# Replacements in an antibody Fv directed at a DUF5062 protein

The starting design was an antibody Fv whose heavy chain (HC) and light chain (LC) sat against a largely helical surface of a DUF5062 family protein from Aliagarivorans. All structures and binding outcomes described here were computed, and none was measured.

Target: MKTYKHEAQMLKKALQVGELYAQQRGFAKFPAGTSEKDKVAAIYMLLAEDKQLTPLPKDKQTGPEMRHKLVLWLAKQLPEDHYLLET

Starting design: VH: EVQLVESGGGLVQPGGSLRLSCEASEIILSKYMMNWVRQAPGKGLEWVSIINVAGQTDYADSVKGRFTISRDNSKNTMYLQMNSLRAEDTAVYYCARGSLVRGLDFWGQGTLVTVSS VL: QSVLTQPPSVSAAPGQKVTISCSGSSSKLDEYDISWYQQLPGTAPKLLIYDDRMRPSGIPDRFSGSKSGTSATLGITGLQTGDEADYYCGTWDLITNSWVFGGGTKLTVL

Computed backbone of the complex, before any changes:
């Protein structure tokens, strides 16, 4: 299980990049006031559908597990020398 | 090497129209968020418009209803149709490529639009 | 959305260092990824820094970026006459789907 030094910042960046990915796929902006939980779930499901990440088993599709999957997906998008990749 | 080349600038009277082009080489333009950014003489950068990978568009309030961004994938070219031009639209117009993680990472050299009576 | 405020000009001698600030309005910049652009005289802007502190390939390490609180900073050490340019900070605003730029800072190398 990989843990990043900047895990909270990684998640924040993953949501920003994930929202931009969703817009490029043709989805509308999230409505104002959309919760982090709802954004995480929507982006996770989109990325899983697009085979950008390996889906969690049904009994593991929890908030924390989905957040971690988004962090791992972001790590693949960043250049190798990006400071967020520090462990 | 990636290149973005703008063309179509020139002198036009207020109320007139121009169409700018941005032709890309060494990249497939439709795979990126593409932007127009302008710079009035002696002034700073002002974002104008974006077309994303899905073809959705957005505009600065100052140009909404007058400018239209579009893309022709068969020509690997982006356009800016500018109608109802005003003196304050006088600027060098740049096309610029956006990426998911790196901001505006390639810029063309610009094309000058002068709106003068 | 936030206005990004930069000083209109800064200057220093060759070999010295300077910093250029980019301030948000009253809101914190920690929700925004700041990029910096260099515009040499008579040329197009060029990406210098992205994600607050990351250098694209080919940008020398004497250019650095940082961000804290309501401010982002571009640092340039070992100033060269070729660094004389206009410098802009910028960010993509996901709410408005637009780029926001600072007003620019003219660096003079004396």
């Amino acid at each position: 299980m990989k843990t990043y030094k900047h895990e909270a910042q990684m998640l924040k960046k993953a949501l920003q990049v994930g929202e931009l990915y969703a817009q490029q796929r043709g989805f509308a902006k999230f409505p104002a006031g959309t919760s982090e939980k709802d954004k995480v779930a929507a982006i996770y499901m989109l990325l899983a559908e697009d085979k950008q990440l390996t889906p969690l088993p049904k009994d593991k599709q929890t908030g924390p597990e989905m957040r971690h999957k988004l962090v791992l997906w972001l790590a693949k998008q960043l250049p190798e020398d990006h400071y967020l990749l520090e462990t | 090497e990636v290149q973005l080349v703008e063309s179509g600038g020139g002198l036009v009277q207020p109320g007139g129209s121009l169409r700018l082009s941005c032709e890309a080489s060494e990249i497939i333009l439709s795979k990126y968020m593409m932007n127009w950014v302008r710079q009035a003489p002696g002034k700073g950068l002002e974002w104008v418009s974006i077309i994303n990978v899905a073809g959705q568009t957005d505009y600065a309030d100052s140009v909404k209803g007058r400018f239209t961004i579009s893309r022709d994938n068969s020509k690997n070219t982006m356009y800016l149709q500018m109608n109802s031009l005003r003196a304050e639209d006088t600027a060098v117009y740049y096309c610029a490529r956006g990426s998911l993680v790196r901001g505006l990472d390639f810029w063309g050299q610009g094309t000058l639009v002068t709106v003068s009576s | 959305q936030s206005v990004l405020t930069q000083p209109p000009s800064v200057s220093a001698a060759p070999g010295q260092k300077v910093t250029i600030s980019c301030s948000g309005s009253s809101s914190k910049l920690d929700e925004y990824d700041i990029s910096w652009y260099q515009q040499l005289p008579g040329t197009a802007p060029k990406l210098l820094i992205y994600d607050d502190r990351m250098r694209p390939s080919g940008i020398p390490d004497r250019f650095s970026g940082s961000k804290s609180g309501t401010s982002a900073t571009l640092g340039i050490t070992g100033l060269q006459t070729g660094d004389e340019a206009d410098y802009y900070c910028g960010t993509w605003d996901l709410i408005t789907n637009s780029w926001v730029f600072g007003g620019g800072t003219k660096l003079t190398v004396l």

Numbering is sequential along each chain, and residues without an HC or LC label belong to the target. The HC loops covered V17, L20, Y21 and Q24 and reached G26 and L78. The LC loops met K12, K13, Q16, L20, Q23, K29 and the stretch from D81 to Y83. Each step modified the current lead and was compared with it.

## Step 1. LC 51, 53 and 95

The LC replacements were D to N at position 51, R to W at 53 and I to S at 95. LC D51 had a salt bridge to K13 and a hydrogen bond to H82, LC R53 lay against Y83, and LC I95 grazed K29. Together they appeared to leave predicted affinity far lower. No reliable pose emerged, perhaps because neutral asparagine could not pair with the charge on K13.

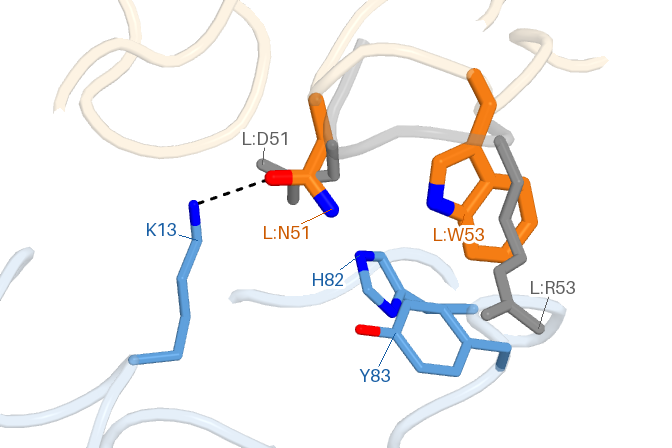
LC D51N and R53W near target K13, H82 and Y83, with old side chains gray, new ones orange and target residues blue. Dashes in these pictures mark polar contacts in a single prediction; only those that persist from model to model count as bonds in the text.

## Step 2. LC 30 and 51

D to N was introduced at LC positions 30 and 51, which had contacted K12 through a backbone hydrogen bond and K13 through a salt bridge, respectively. Following these replacements, the modelled complex was far less stable. Its arrangement was uncertain, and removing two negative charges near two lysines was a plausible cause.

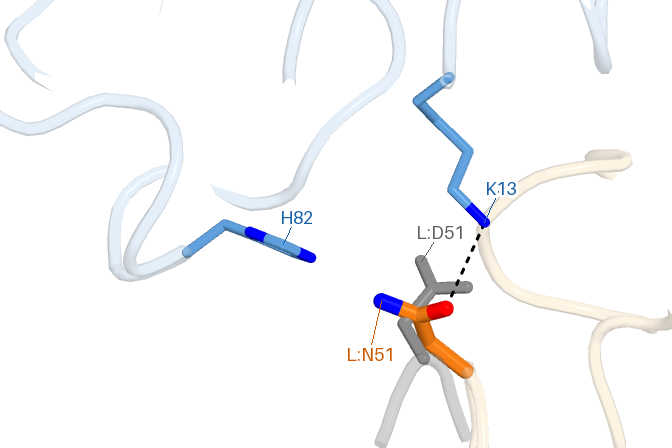
LC D51N beside target K13 and H82.

## Step 3. HC 53, LC 50 and 94

V to I at HC position 53 accompanied Y to A at LC 50 and L to G at LC 94. The original residues had met Q24, brushed P79 and H82, and covered Q16 and L20, respectively. Predicted affinity fell sharply. No pose could be trusted, though glycine probably left L20 less well covered.

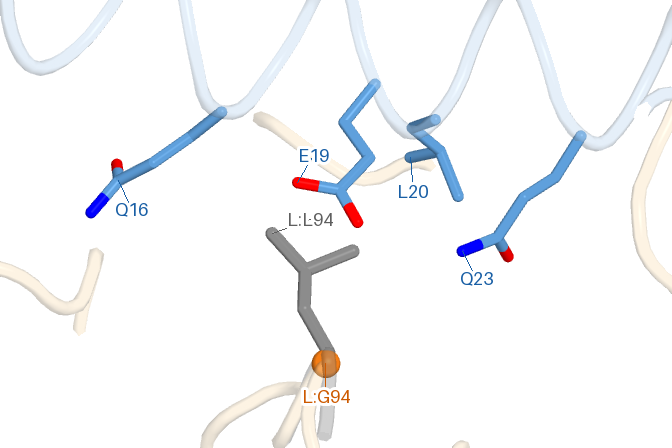
LC L94G laid onto the earlier pose, with target Q16, E19, L20 and Q23.

## Step 4. LC 53 and 97

R to G at LC position 53 altered a residue resting on Y83, and N to L at LC 97 one that hydrogen-bonded to Q23 and touched K29. In this binder, the pair greatly reduced computed binding. The Fv could not be placed reliably, possibly because glycine offered no side chain and leucine no polar group.

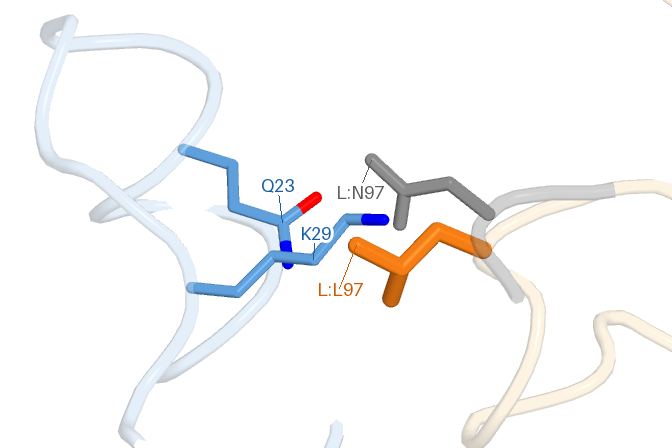
LC N97L laid onto the earlier pose, with target Q23 and K29.

## Step 5. HC 58, LC 31 and 54

The replacements were D to W at HC position 58, E to Q at LC 31 and M to N at LC 54. The first site had no steady contact, the second a backbone hydrogen bond to Q16, and the third lay across D81, H82 and Y83. Modelled binding strength seemed far below the current lead's. No clear pose resulted, although short, polar asparagine may have covered the two aromatic rings poorly.

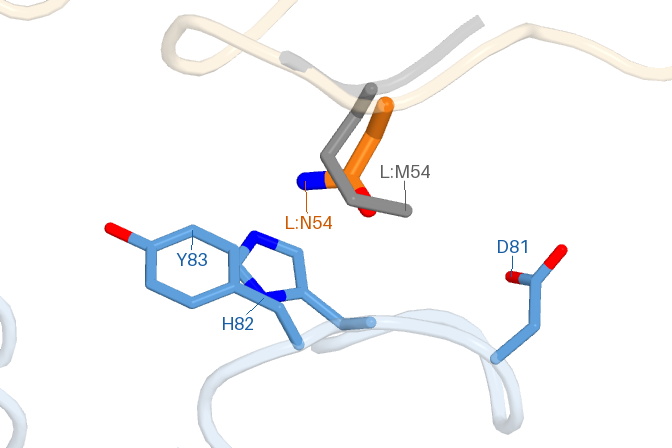
LC M54N beside target D81, H82 and Y83.

## Step 6. HC 33 and LC 30

M to W at HC position 33, which rested on L20 and Q24, was paired with D to Q at LC 30, whose backbone bonded to K12. The variant showed much poorer predicted binding. Its pose was unresolved, and either tryptophan's bulk or the lost charge could have been responsible.

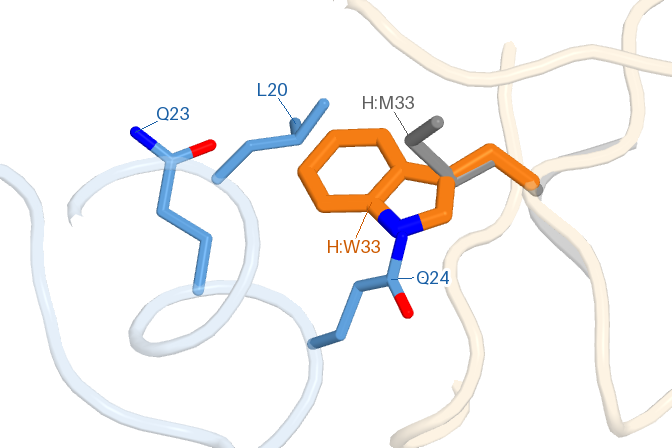
HC M33W laid onto the earlier pose, with target L20, Q23 and Q24.

## Step 7. LC 33 and 95

D to P at LC position 33 replaced a salt-bridge partner of K13, and I to D at LC 95 a residue grazing K29. The pair appeared to leave predicted affinity far higher, and the variant became the current lead. LC P33 settled against Q16, while LC D95 formed a salt bridge with K29. LC D30 gained a salt bridge to K12 and took over the backbone bond to Q16 from LC E31. A stiffer loop and the new charge pairs may both have helped, despite LC K28 approaching the like-charged K29.

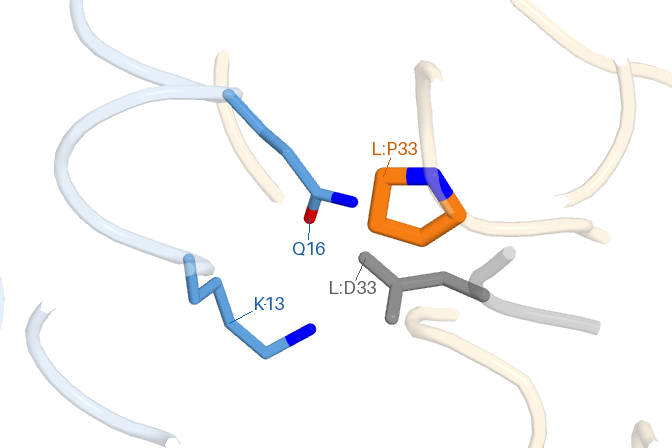
LC D33P beside target K13 and Q16.

## Step 8. HC 33 and LC 92

M to L at HC position 33 was combined with W to Y at LC 92. Both original residues touched L20, with HC M33 also meeting Q24 and LC W92 hydrogen-bonding to Q23. Following these replacements, the computed complex was much less stable. Both sites retained their packing, but the bond to Q23 disappeared and HC V101 left Q77, losses that may have contributed.

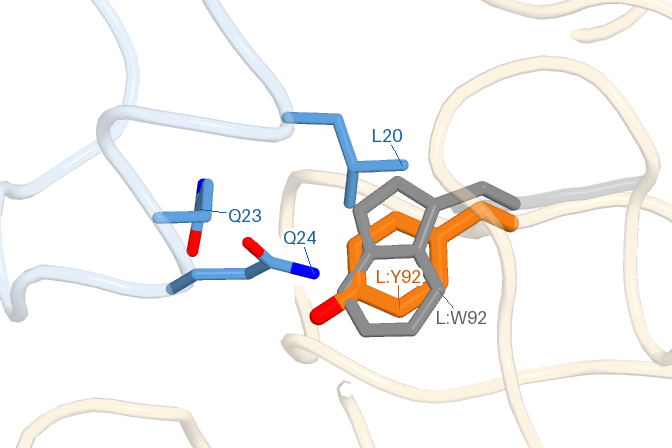
LC W92Y beside target L20, Q23 and Q24.

## Step 9. LC 30 and 97

D to S at LC position 30 altered the residue bonded to K12 and Q16, and N to L at LC 97 one now only skimming Q23 and Q24. Predicted affinity dropped steeply. LC S30 made no steady contact, and LC L97 merely brushed Q23. HC M33 also left L20 and HC N52 left Q24, suggesting a wider shift that a new bond from HC Q56 to R25 did not offset.

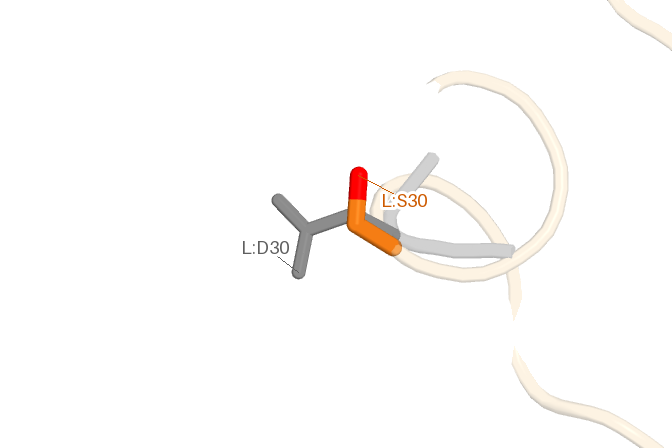
LC D30S with the old binder laid onto the new pose, and no target residue close enough to draw.

## Step 10. HC 33 and LC 53

The replacements were M to Y at HC position 33, against L20 and Q24, and R to Y at LC 53, against Y83. In this binder, they greatly reduced modelled binding. Both tyrosines kept those partners, while LC D30 lost its bonds to K12 and Q16 and LC E31 regained Q16. The contacts alone did not explain so large a fall.

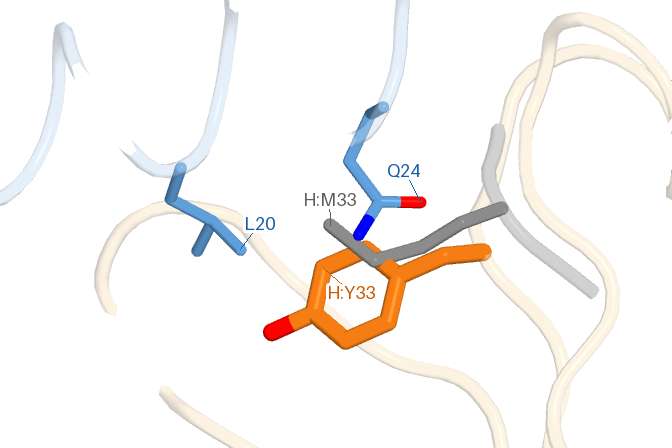
HC M33Y beside target L20 and Q24.

## Step 11. LC 30 and 51

D to Q at LC position 30 and D to H at LC 51 replaced the salt-bridge partners of K12 and K13, which also bonded to Q16 and H82, respectively. Predicted binding strength seemed far lower than for the current lead. No dependable pose was found, again suggesting that these lysines favored acidic neighbors.

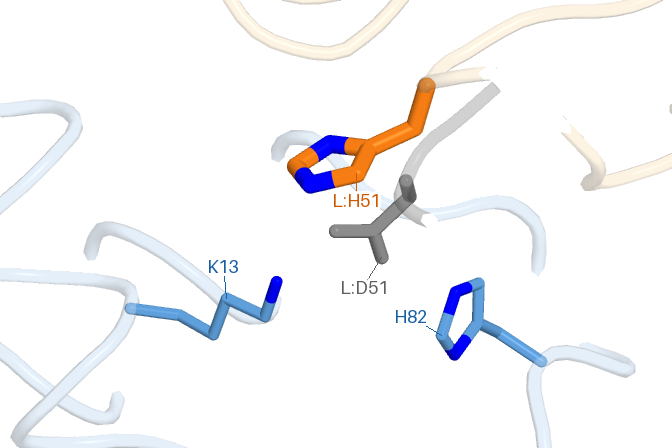
LC D51H beside target K13 and H82.

## Step 12. HC 33 and 53

M to N at HC position 33, which covered L20 and Q24, came with V to H at HC 53, which grazed Q24. The variant showed poorer computed binding. HC N33 hydrogen-bonded to Q24 and HC H53 to Y21, but HC N52 left Q24 and LC D30 lost its bonds. The new polar contacts may not have repaid the loss of methionine from L20, even though LC P33 now reached that residue.

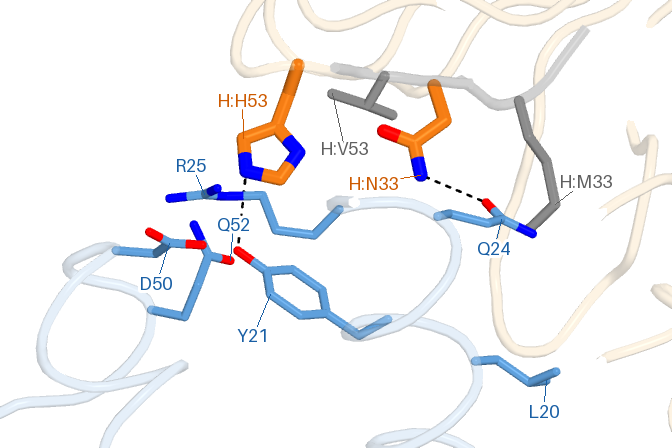
HC V53H and M33N, with target residues including L20, Y21, Q24 and R25.

## Step 13. HC 98, LC 92 and 97

The replacements were G to Q at HC position 98, W to Y at LC 92 and N to V at LC 97. The first site lacked steady contact, the second met L20 and bonded to Q23, and the third skimmed Q23 and Q24. They appeared to leave predicted affinity higher, and all three entered the current lead.

Unlike in step 8, LC Y92 hydrogen-bonded to Q23 and packed against it as well as L20. HC Q98 brushed L20, LC V97 brushed Q23, and HC V53 gained a backbone bond to Q24. LC K28 moved away from K29, while LC D30 lost its bonds to K12 and Q16. A closer fit around Q23 and Q24 may explain the gain, with tyrosine's effect depending on its neighbors.

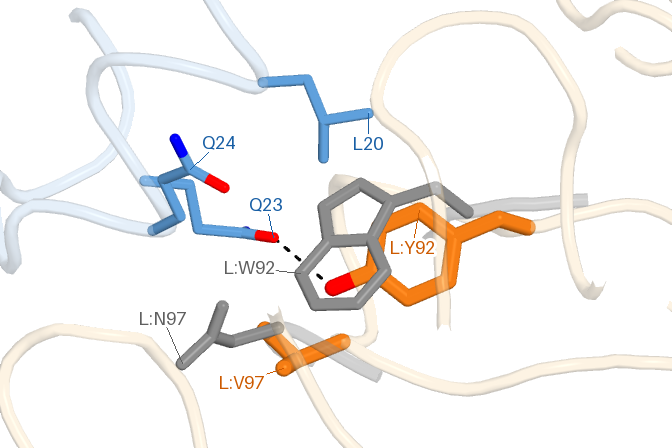
LC W92Y and N97V beside target L20, Q23 and Q24.

## Step 14. HC 33, LC 31 and 32

M to L at HC position 33, against L20 and Q24, accompanied E to D at LC 31 and Y to M at LC 32, which had respectively bonded to and brushed Q16. Following these replacements, the modelled complex was about equally stable, and the current lead was retained. Leucine preserved the packing, and LC M32 made no steady contact. LC D31 gained a salt bridge to K12 as LC D95 lost its own to K29, perhaps an even exchange.

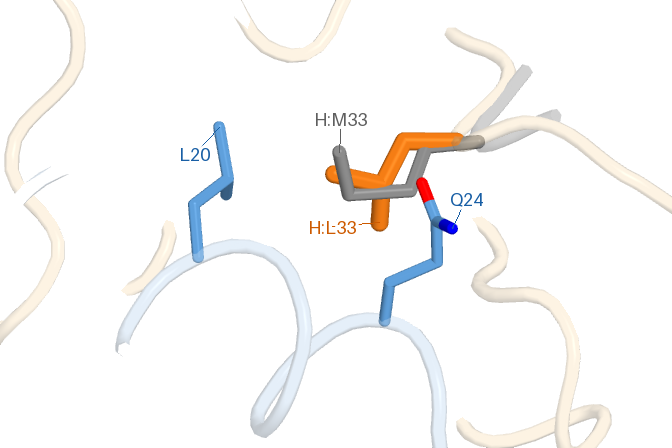
HC M33L beside target L20 and Q24.

## Step 15. HC 33 and 53, LC 31

M to L at HC position 33 and E to D at LC 31, which contacted L20, Q24 and Q16 between them, were joined by V to T at HC 53, whose backbone bonded to Q24. Predicted affinity stayed about the same, so none was adopted. Threonine's hydroxyl added a bond to the Q24 backbone. That may have been balanced by HC A54 losing its contacts with Q24 and R25, and LC D95 its salt bridge.

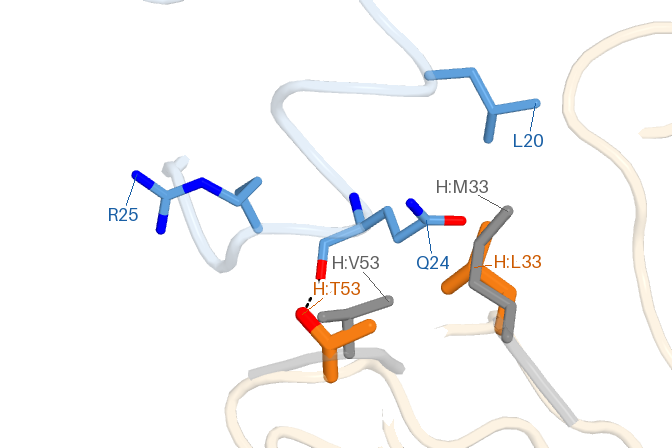
HC M33L and V53T beside target L20, Q24 and R25.

## Step 16. HC 102 and LC 52

R to L at HC position 102, which grazed P79, was paired with D to N at LC 52, which had no steady contact. In this binder, the pair boosted predicted binding and was carried into the current lead. Neither new residue gained a contact, but LC Y50 now packed against P79 and H82. Removing nearby charges may have let that ring settle, although the effect could not be assigned to either replacement.

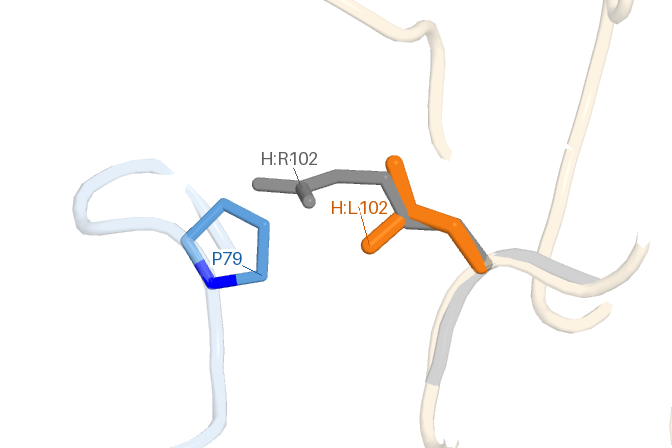
HC R102L beside target P79.

## Step 17. HC 33 and 53, LC 31

The current lead received M to L at HC position 33, V to T at HC 53 and E to D at LC 31. The HC residues still met Q24, with HC M33 also on L20, but LC E31 now lacked steady contact. Computed binding strength seemed level with the current lead, which was kept. LC D31 bonded to K12 and Q16, and threonine added its bond to Q24, gains perhaps cancelled as HC A54 again lost Q24 and R25.

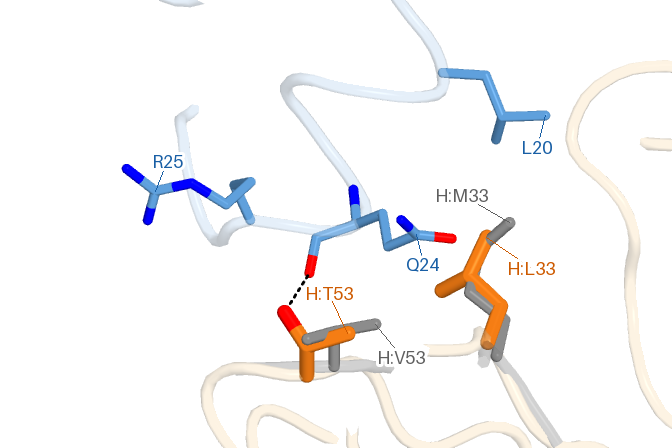
HC M33L and V53T with target L20, Q24 and R25.

## Step 18. LC 50, 51 and 94

The LC replacements were Y to R at position 50, D to I at 51 and L to D at 94. These sites had respectively covered P79 and H82, bonded to K13 and H82, and packed against E19, L20 and Q23. The variant showed far poorer predicted binding. No credible pose remained. Plausibly, K13 lost its counter-charge, while the new aspartate repelled E19 and suited greasy L20 badly.

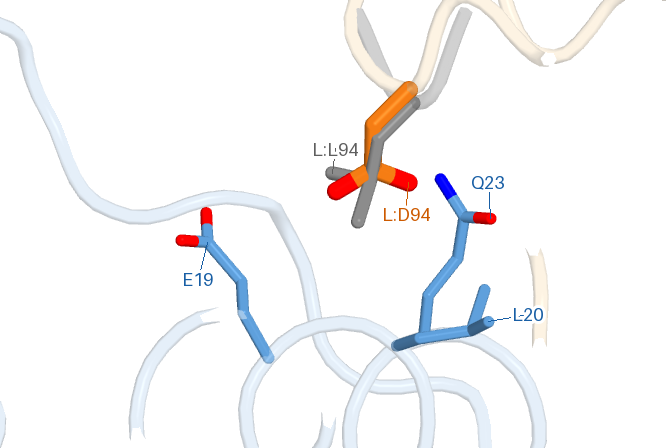
LC L94D laid onto the earlier pose, with target E19, L20 and Q23.

## What the target favored

The best design came from step 16, with a confidently modelled interface and far better predicted binding than the start. It carried G to Q at HC position 98 and R to L at HC 102, together with D to P at LC 33, D to N at LC 52, W to Y at LC 92, I to D at LC 95 and N to V at LC 97.

Final design: VH: EVQLVESGGGLVQPGGSLRLSCEASEIILSKYMMNWVRQAPGKGLEWVSIINVAGQTDYADSVKGRFTISRDNSKNTMYLQMNSLRAEDTAVYYCARQSLVLGLDFWGQGTLVTVSS VL: QSVLTQPPSVSAAPGQKVTISCSGSSSKLDEYPISWYQQLPGTAPKLLIYDNRMRPSGIPDRFSGSKSGTSATLGITGLQTGDEADYYCGTYDLDTVSWVFGGGTKLTVL

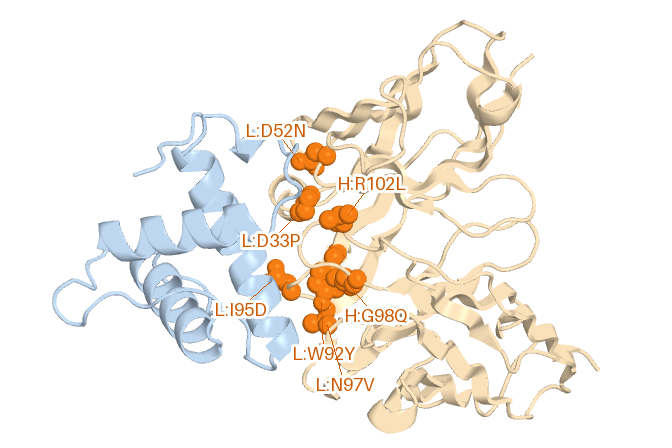
The final complex, with the target pale blue, the binder pale orange and side chains differing from the start as orange spheres.

Because replacements always came in groups, preferences at single positions remained inferences. The predictions favored nonpolar cover over V17, L20, Y21 and L78, supplied by HC L100 and V101, LC L94, and methionine or, in some settings, leucine at HC 33. Q23 suited a hydrogen-bonding ring at LC 92 with compact valine at LC 97. Q24 to G26 were held largely through backbone bonds from HC 52 to 56, with valine or threonine at HC 53. At the other edge, the models favored aspartate at LC 51 for K13 and H82, proline at LC 33 against Q16, and LC Y50, R53 and M54 over P79, H82 and Y83. Aspartate at LC 95 suited the nearby K29, though its salt bridge came and went.

The predictions argued against removing the acid at LC 51 or LC 30, even though the latter's contacts varied. They also disfavored aromatic or small polar residues at HC 33, leucine at LC 97, and glycine or aspartate at LC 94. Extra hydrogen bonds brought no predicted gain where existing packing was lost alongside them.